Client: The target is a Stork_head domain-containing protein from Cyclophyllidea, and the sequence may be just one domain of it. The binder is an antibody Fv, a heavy-chain and a light-chain variable domain, numbered sequentially along each chain.
Target sequence: MRLEEVIFQVICQVNMLEPTCSESRLYGHLANIYAEMQSHLPPRQSVYAAISALIKSGLIYYCGKSQQSHSELVVNDIEG
Starting design: VH: DVQLQESGPSLVKPSQTLSLTCSVTGDPISSKSWSWIRKFPGNRLEYMGFVTKSGKTNYNPSLKSRISITRDTSKNQYYLDLNSVTTEDTATYYCANLQLDYWGQGTLVTVSA VL: DIVLTQSPATLSVTPGNSVSLSCRASQSVSDILHWYQQKSHESPRLLIKYADELESGIPSRFSGSGSGTDFTLSINSVETEDFGMYFCQQTSRKPWTFGGGTKLEIK

Modelled complex:
């Protein structure tokens, strides 16, 4: 499964319970997923590139203020 | 909210198996992945291995033939077994989650005749 | 194995001053490097993850920087509660490894 698809699924899961997904929350989920796959944790640059691609495609967007995290991720609910 | 507590013997003889328990409260152990770490005299830390949500394990190769990490989801506990110990295994042993943001208090295990 | 070399081994500082602690990796770990504090008779505490991301509940006087092989933990205006050991850890490649630590002590 591609990194973009993994990230999108994680943000979707978090958004079912919370209005936004912080990058910290996302990385915690990714750590567990990649440990389960017995694979190396992706570098943050790869994660950021995948997030950028998801935003560009209209599947997710950044919102919120730079308080605890510099970005909060939300799944776009307009038929995605 | 998640709390971890190590338990087990404080003294183990050479050639025996070191067996430790980590009791977890606040979350089901099946919801996360869990680690064992040890700290040797002289402040050297070693990551020993982890067990995943599905029960898969990953061990430091330096310990692979001697280490076993297992769990009992009904007791909300996971375990460390380290076989054939020597005095070089004397350390403080910690349980923690995979990301190491929740740690137990640590338990000192001395290996001595 | 990826070796993490921390320097200096011991750093003496007067409270109120700022310090920087170094962690150098034997090969690139990208940004997958984390910092921990351990005070006497306590368990390690996660401070910084992914080189520069401050863990929730950690005071803002702590910050991290770096990528690749050279990483820095900075403490702006050291407080008495900050004295203790500081470790870096990489989780880029298995086995996951820690640095040898830097002891931060009162001058």
């Amino acid at each position: 499964m591609r990194l973009e698809e993994v990230i999108f699924q994680v943000i979707c899961q978090v958004n079912m319970l919370e209005p936004t997904c912080s990058e910290s929350r996302l990385y915690g989920h990714l750590a567990n997923i990649y440990a389960e796959m017995q694979s190396h944790l992706p570098p943050r640059q790869s994660v950021y590139a995948a997030i950028s691609a998801l935003i560009k495609s209209g599947l997710i967007y950044y919102c919120g203020k730079s308080q605890q995290s510099h970005s909060e991720l939300v799944v776009n609910d307009i038929e995605g | 909210d998640v709390q971890l507590q190590e338990s087990g013997p404080s003294l183990v003889k050479p050639s025996q198996t070191l067996s430790l328990t980590c009791s977890v409260t606040g979350d089901p152990i099946s919801s996360k992945s869990w680690s064992w770490i040890r700290k040797f005299p002289g402040n050297r830390l070693e990551y020993m291995g982890f067990v995943t949500k599905s029960g898969k394990t990953n061990y430091n190769p330096s310990l692979k033939s001697r280490i076993s990490i297992t769990r009992d989801t009904s007791k909300n506990q996971y375990y460390l077994d380290l076989n054939s110990v020597t005095t070089e295994d004397t350390a403080t042993y910690y349980c923690a989650n995979l990301q190491l943001d929740y740690w137990g208090q640590g338990t000192l295990v001395t290996v001595s005749a | 194995d990826i070796v993490l070399t921390q320097s200096p081994a011991t750093l003496s500082v007067t409270p109120g001053n700022s310090v920087s602690l170094s962690c150098r990796a034997s090969q690139s770990v990208s940004d997958i490097l984390h910092w921990y504090q351990q005070k006497s008779h306590e368990s390690p505490r996660l401070l910084i993850k992914y080189a520069d991301e401050l863990e929730s509940g950690i005071p803002s006087r702590f910050s991290g920087s770096g990528s690749g092989t050279d990483f820095t933990l900075s403490i702006n205006s050291v407080e008495t509660e900050d004295f203790g050991m500081y470790f870096c850890q990489q989780t880029s490649r298995k086995p996951w490894t820690f640095g040898g630590g830097t002891k931060l002590e009162i001058k």
How does the starting design sit on the target?

Consultant: Every structure and every binding outcome here is computed; none is measured in an experiment. In the model, the heavy chain covers a helical stretch of the target around Ala31, Asn32, Ala35 and Glu36. Heavy-chain Ser33, Thr52 and Ser54 hydrogen-bond there, while Phe50 and Leu98 lay greasy surface against the alanines. The light chain takes the neighbouring side: its Asp31, Tyr50 and Asp52 gather around the target's Arg44, Ile32 rests on Leu41 and Pro43, and Ser92 and Arg93 meet His40. This design is the first parent.

Client: Start with light-chain Tyr50His, in CDR-L2. Where does the variant stand relative to the parent in predicted binding?

Consultant: Far behind it, by prediction, so the parent stays. Tyr50 lies against the target's Arg44 and also hydrogen-bonds to it through its own backbone. With His50 the model finds no placement it can trust, so there are no new contacts to read. One inference is that histidine's smaller, more polar ring offers too little surface here.

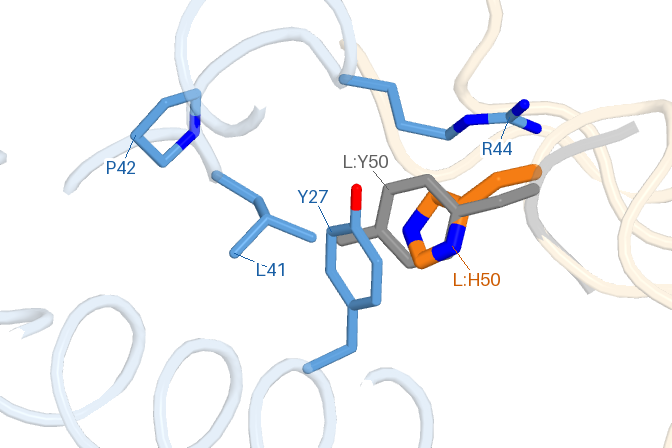
Light-chain Tyr50His, with the old side chain in gray, the new one in orange, and the target's Tyr27, Leu41, Pro42 and Arg44 in blue. The close-ups each come from a single predicted structure, whose polar contacts are dashed; the text follows the consensus of the predictions, so the two can differ.

Client: Next is heavy-chain Thr52Ser, in CDR-H2. How would you characterise its predicted binding?

Consultant: Severely impaired, according to the prediction, and the swap is dropped. In the parent, Thr52 touches the target's Ala35 and Glu36 and hydrogen-bonds to Glu36. Serine keeps the hydroxyl but loses the methyl group, and the model no longer settles on a reliable pose. The hydroxyl alone is probably not enough at this spot.

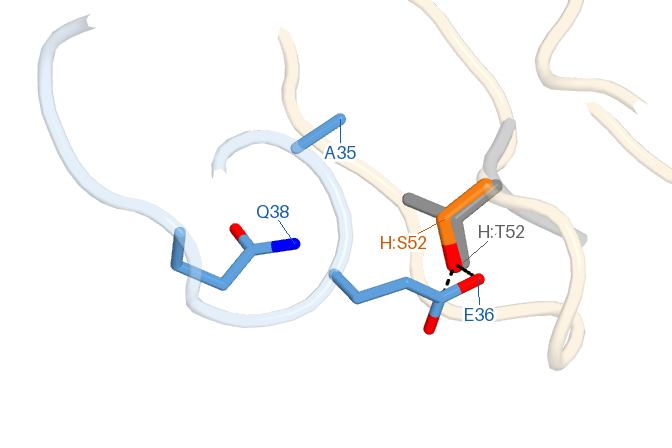
Heavy-chain Thr52Ser beside the target's Ala35, Glu36 and Gln38.

Client: Now heavy-chain Lys32Asn, in CDR-H1. Beneficial, detrimental or neutral?

Consultant: Beneficial, by prediction, and Asn32 carries forward in a new parent. The original lysine only comes near the target's Asn32. The binder's new asparagine hydrogen-bonds to that same target residue, a pairing of two polar amides that plausibly accounts for the gain.

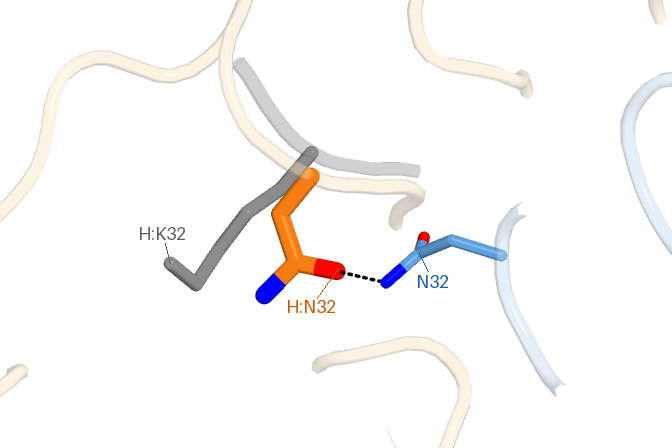
Heavy-chain Lys32Asn beside the target's Asn32.

Client: This step makes two light-chain swaps together: Asp31Glu in CDR-L1 and Glu53Lys in CDR-L2. Where does the pair stand relative to the parent?

Consultant: Ahead of it in predicted binding, so both swaps carry forward. Asp31 has a salt bridge with the target's Arg44 and side-chain hydrogen bonds to the backbone of Arg44 and Gln45. Glu31 keeps the Arg44 backbone bond and the packing but not the salt bridge. At position 53, the old glutamate sits near the target's Glu23, like charge facing like. Lys53 instead forms a salt bridge with Glu23 and hydrogen-bonds to Tyr48 and His70, though it also lies close to positively charged Arg44. Small packing contacts by heavy-chain Gln99 and light-chain Ile32 disappear. The charge reversal at 53 is an attractive explanation, but this step cannot divide the credit.

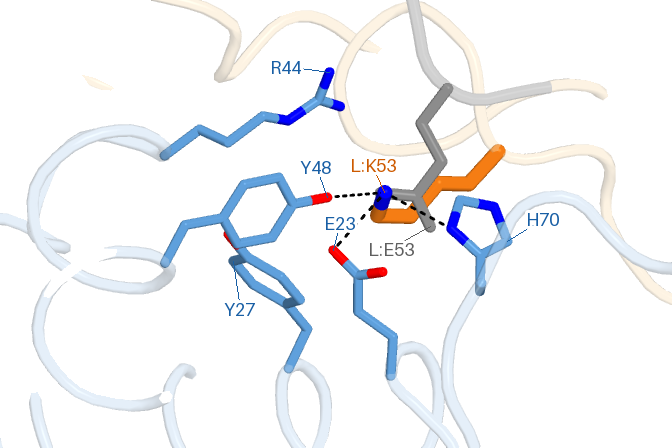
Light-chain Glu53Lys beside the target's Glu23, Tyr27, Arg44, Tyr48 and His70.

Client: Back to light-chain position 50, this time with Tyr50Thr. How do you characterise the predicted binding?

Consultant: Impaired, in the model's estimate, and the parent is unchanged. Tyr50 now packs on the target's Tyr27 and Leu41 as well as making its backbone hydrogen bond to Arg44. Thr50 keeps that backbone bond and loses the packing, while heavy-chain Gln99 gains a contact with Gly28. The likely cost is the aromatic surface, which also fits the histidine result.

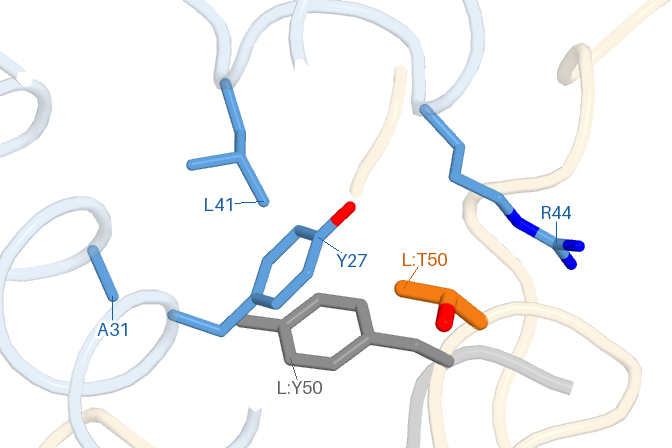
Light-chain Tyr50Thr beside the target's Tyr27, Ala31, Leu41 and Arg44.

Client: And heavy-chain Thr52Ile? Choose a label: beneficial, detrimental or neutral.

Consultant: Detrimental, and by a wide margin in the prediction; threonine stays. Isoleucine is the reverse of the serine test: it keeps a branched, greasy side chain but has no hydroxyl to bond with the target's Glu36. The model again gives no dependable pose. Taken together, the two swaps suggest that position 52 needs both halves of threonine.

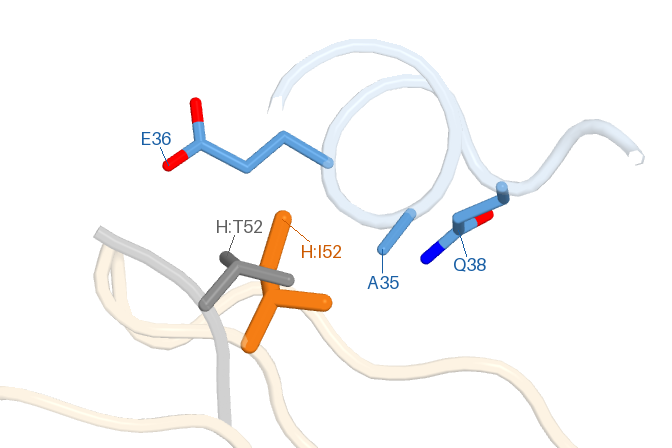
Heavy-chain Thr52Ile beside the target's Ala35, Glu36 and Gln38.

Client: Light-chain Lys53Glu puts the original residue back while leaving Glu31 in place. Where does it stand against the parent?

Consultant: Behind it, by prediction, so Lys53 stays. The salt bridge with the target's Glu23 goes, as do the hydrogen bonds to Tyr48 and His70. Glu53 is again close to Glu23, and it touches Ser24, to which light-chain Lys49 now hydrogen-bonds. Charge repulsion is the probable reason. This step isolates position 53, so lysine there earns part of the earlier gain; what Asp31Glu does alone remains unknown.

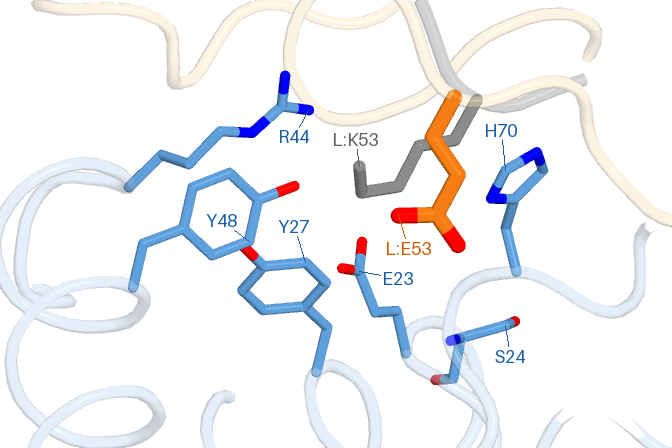
Light-chain Lys53Glu beside the target's Glu23, Ser24, Tyr27, Arg44, Tyr48 and His70.

Client: What about light-chain Lys53Arg? Characterise its predicted binding.

Consultant: Essentially unchanged, as the model sees it, and the parent keeps its lysine. Arg53 preserves the salt bridge with the target's Glu23 and the hydrogen bond to Tyr48. It gives up the one to His70 and packs on Glu23 and Tyr27. It still sits near Arg44, as lysine does. Positive charge seems to matter more here than which residue carries it.

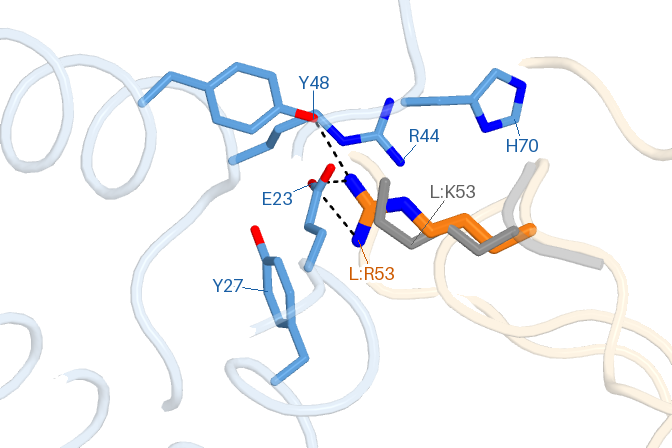
Light-chain Lys53Arg beside the target's Glu23, Tyr27, Arg44, Tyr48 and His70.

Client: Two heavy-chain swaps come together next: Ser33Thr in CDR-H1 and Phe50Asp in CDR-H2. Which label fits?

Consultant: Detrimental, with a large predicted drop, so neither is kept. Ser33 hydrogen-bonds to the target's Asn32 through both its backbone and its side chain, and Phe50 packs on Ala35. The double variant yields no pose worth reading. Putting a charged aspartate where an aromatic ring meets an alanine is a plausible culprit, but the two swaps are never separated.

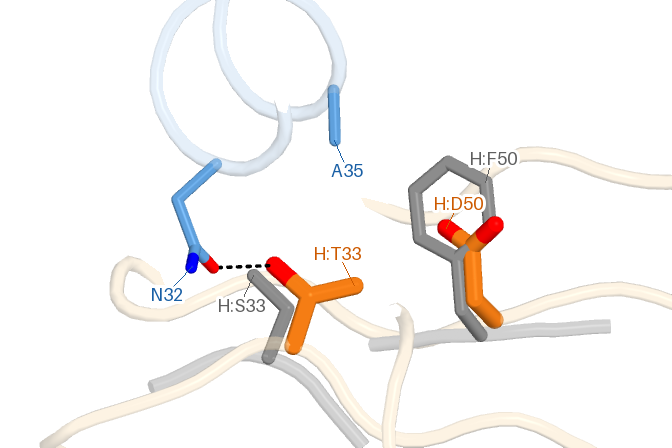
Heavy-chain Ser33Thr and Phe50Asp beside the target's Asn32 and Ala35.

Client: Another pair: heavy-chain Ser33Arg with light-chain Asp52Leu, in CDR-L2. Where does it stand relative to the parent?

Consultant: Far behind, on the computed ranking, and both are discarded. Ser33 would give up its place beside the target's Asn32 to a much larger, charged side chain, and Asp52 its salt bridge with Arg44, which leucine cannot form. Either loss could matter. The model offers no confident arrangement for the variant, and nothing here tells the two apart.

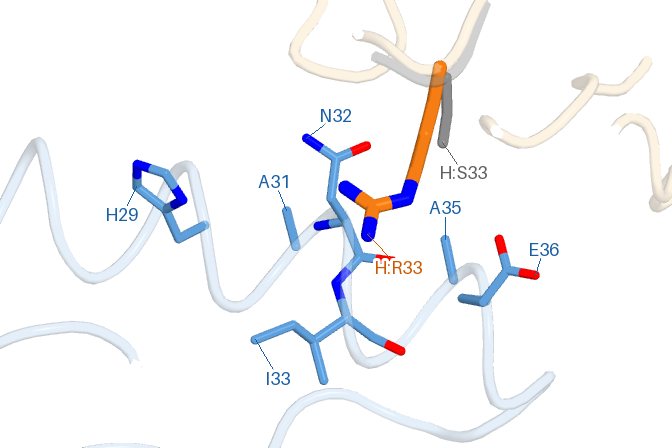
Heavy-chain Ser33Arg, laid onto the earlier design's pose, beside the target's His29, Ala31, Asn32, Ile33, Ala35 and Glu36.

Client: Now heavy-chain Lys53Thr, in CDR-H2, not to be confused with the light-chain lysine of the same number. How is its binding predicted?

Consultant: Strongly impaired, so heavy-chain Lys53 stays. That lysine lies along the target's Asn32 and hydrogen-bonds to Glu36 through its backbone. Thr53 is left with only a glancing approach to Glu36, and heavy-chain Leu98 loses its packing on Asn32. The shorter side chain probably cannot cover the same surface.

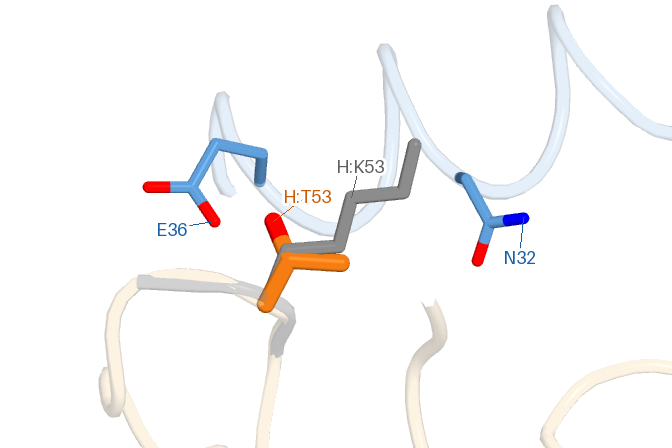
Heavy-chain Lys53Thr beside the target's Asn32 and Glu36.

Client: Heavy-chain Leu98Phe, in CDR-H3: beneficial, detrimental or neutral?

Consultant: Detrimental, and heavily so by prediction; leucine remains. Leu98 nestles against the target's Ala31, Asn32 and Ala35. Phenylalanine is also hydrophobic, yet the model cannot place it with confidence. Since greasiness is retained, the larger ring is the likelier problem.

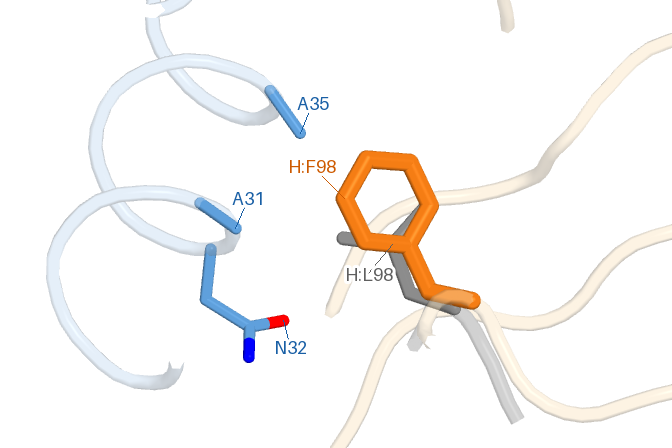
Heavy-chain Leu98Phe beside the target's Ala31, Asn32 and Ala35.

Client: Light-chain Lys94Thr, in CDR-L3, is next. Where does it stand against the parent?

Consultant: Ahead, in predicted binding, and Thr94 joins the parent. The contacts don't explain why. Lys94 merely skirts the target's Gln38, Ser39 and His40, and Thr94 comes near His40 alone, with no firm interaction in either case.

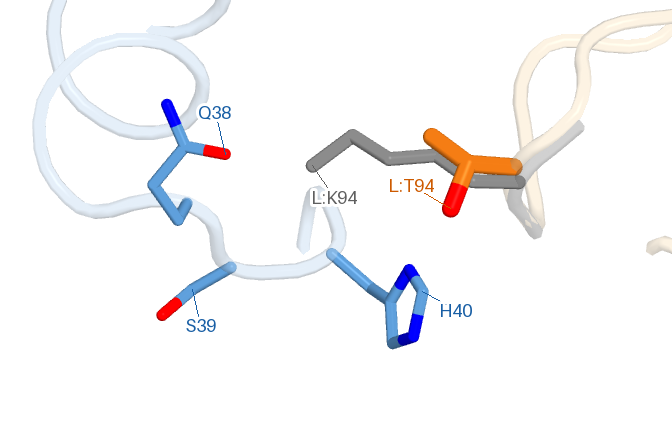
Light-chain Lys94Thr beside the target's Gln38, Ser39 and His40.

Client: Return to heavy-chain position 32 with Asn32Leu. Characterise the predicted outcome.

Consultant: Impaired binding is the prediction, so the binder's Asn32 stays. Leu32 finds no lasting contact, and the hydrogen bond to the target's Asn32 is gone. Heavy-chain Lys53 also loses its packing on that residue, and Leu98 its packing on Ala31. Leucine's side chain cannot hydrogen-bond, which fits the loss.

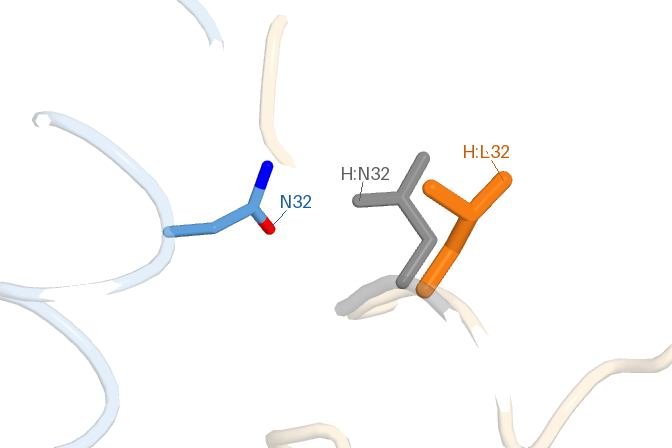
Heavy-chain Asn32Leu beside the target's Asn32.

Client: Heavy-chain Thr52Arg tries a long, charged side chain at position 52. Which label?

Consultant: Detrimental, again by a large predicted margin, and threonine holds its place. Arginine could in principle attract the target's Glu36, but no trustworthy pose emerges. Its bulk is a reasonable suspect where compact threonine touches both Ala35 and Glu36.

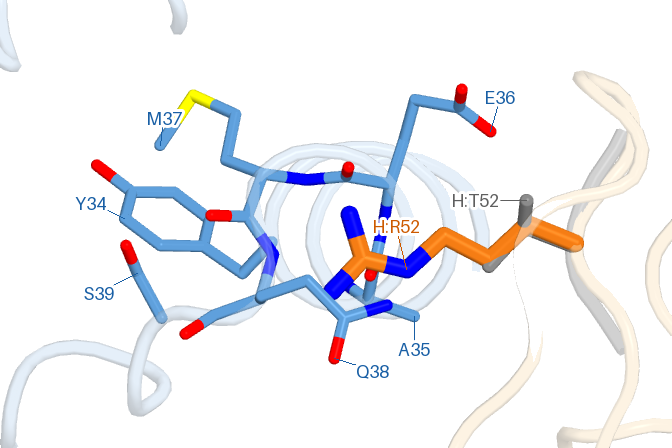
Heavy-chain Thr52Arg, laid onto the earlier design's pose, beside the target's Tyr34, Ala35, Glu36, Met37, Gln38 and Ser39.

Client: And heavy-chain Lys53Gly, relative to the parent?

Consultant: Far behind it, the model predicts, so lysine is kept. Glycine has no side chain to lie on the target's Asn32, and the interface can't be placed reliably. This agrees with the threonine result: losing lysine's reach appears costly.

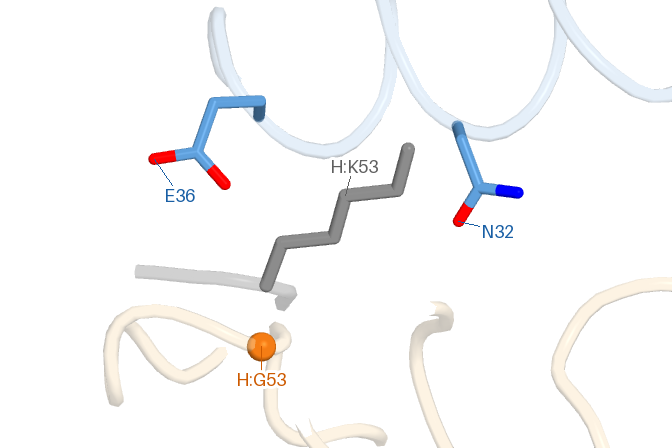
Heavy-chain Lys53Gly, laid onto the earlier design's pose, beside the target's Asn32 and Glu36.

Client: Consider heavy-chain Asn58Leu, at the edge of CDR-H2. How is its binding characterised?

Consultant: Badly impaired, by prediction, and the swap is rejected. Asn58 hydrogen-bonds to the target's Gln38; Leu58 makes no stable contact. The backbone of neighbouring Thr57 picks up a hydrogen bond to Gln38, but heavy-chain Lys53 loses its backbone bond to Glu36. A greasy side chain probably cannot replace the polar one beside Gln38.

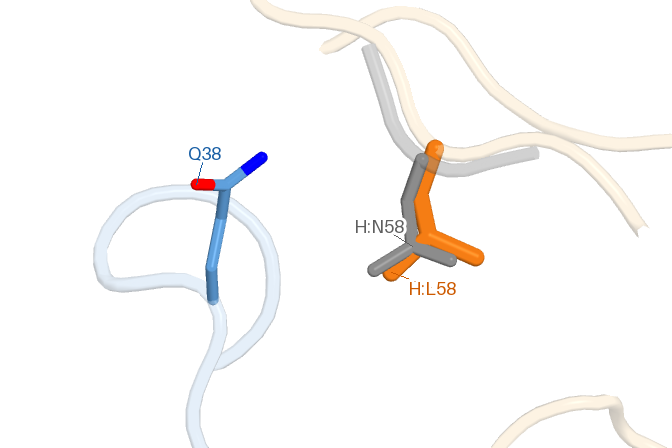
Heavy-chain Asn58Leu beside the target's Gln38.

Client: Which design is the overall best, then?

Consultant: It is the parent that includes Thr94. It differs from the start by heavy-chain Lys32Asn and light-chain Asp31Glu, Glu53Lys and Lys94Thr. It is predicted to bind far better than the starting design, though confidence in its modelled interface is only moderate.
Final design: VH: DVQLQESGPSLVKPSQTLSLTCSVTGDPISSNSWSWIRKFPGNRLEYMGFVTKSGKTNYNPSLKSRISITRDTSKNQYYLDLNSVTTEDTATYYCANLQLDYWGQGTLVTVSA VL: DIVLTQSPATLSVTPGNSVSLSCRASQSVSEILHWYQQKSHESPRLLIKYADKLESGIPSRFSGSGSGTDFTLSINSVETEDFGMYFCQQTSRTPWTFGGGTKLEIK

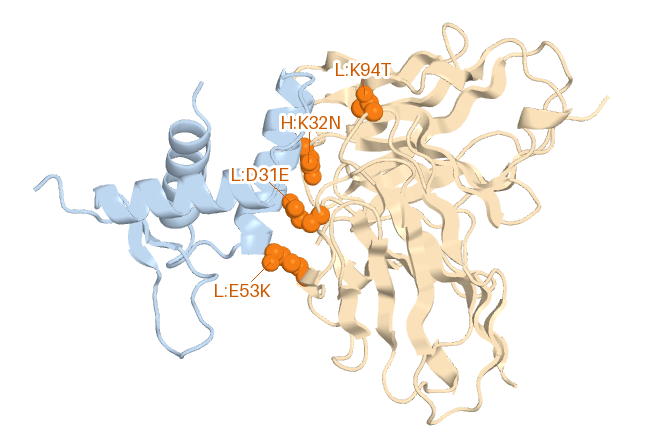
The whole final complex, with the target in pale blue, the binder in pale orange, and the side chains that differ from the start as orange spheres.

Client: What does this target want from a binder?

Consultant: On the heavy chain, the predictions favor a close, mostly polar fit to the helix. Position 52 wants threonine: serine, isoleucine and arginine all fail there in the model. Position 53 wants lysine's length, and 32 and 58 want asparagine, to hydrogen-bond with the target's Asn32 and Gln38. Position 98 wants leucine, not a bulkier ring. Ser33 and Phe50 look worth keeping, but they are only tested in combinations.

On the light chain, position 50 wants tyrosine's broad aromatic surface over Tyr27 and Leu41. Position 53 wants a positive charge facing Glu23, lysine or arginine alike, and not a negative one. Asp52 pairs with Arg44, though its importance is never tested alone, and neither is the benefit of Glu31. Threonine at 94 is favored for reasons the contacts don't show.

What to avoid, then, is negative charge near Glu23, greasy replacements for the hydrogen-bonding asparagines, and any change of size at the tightly packed heavy-chain positions 52 and 98.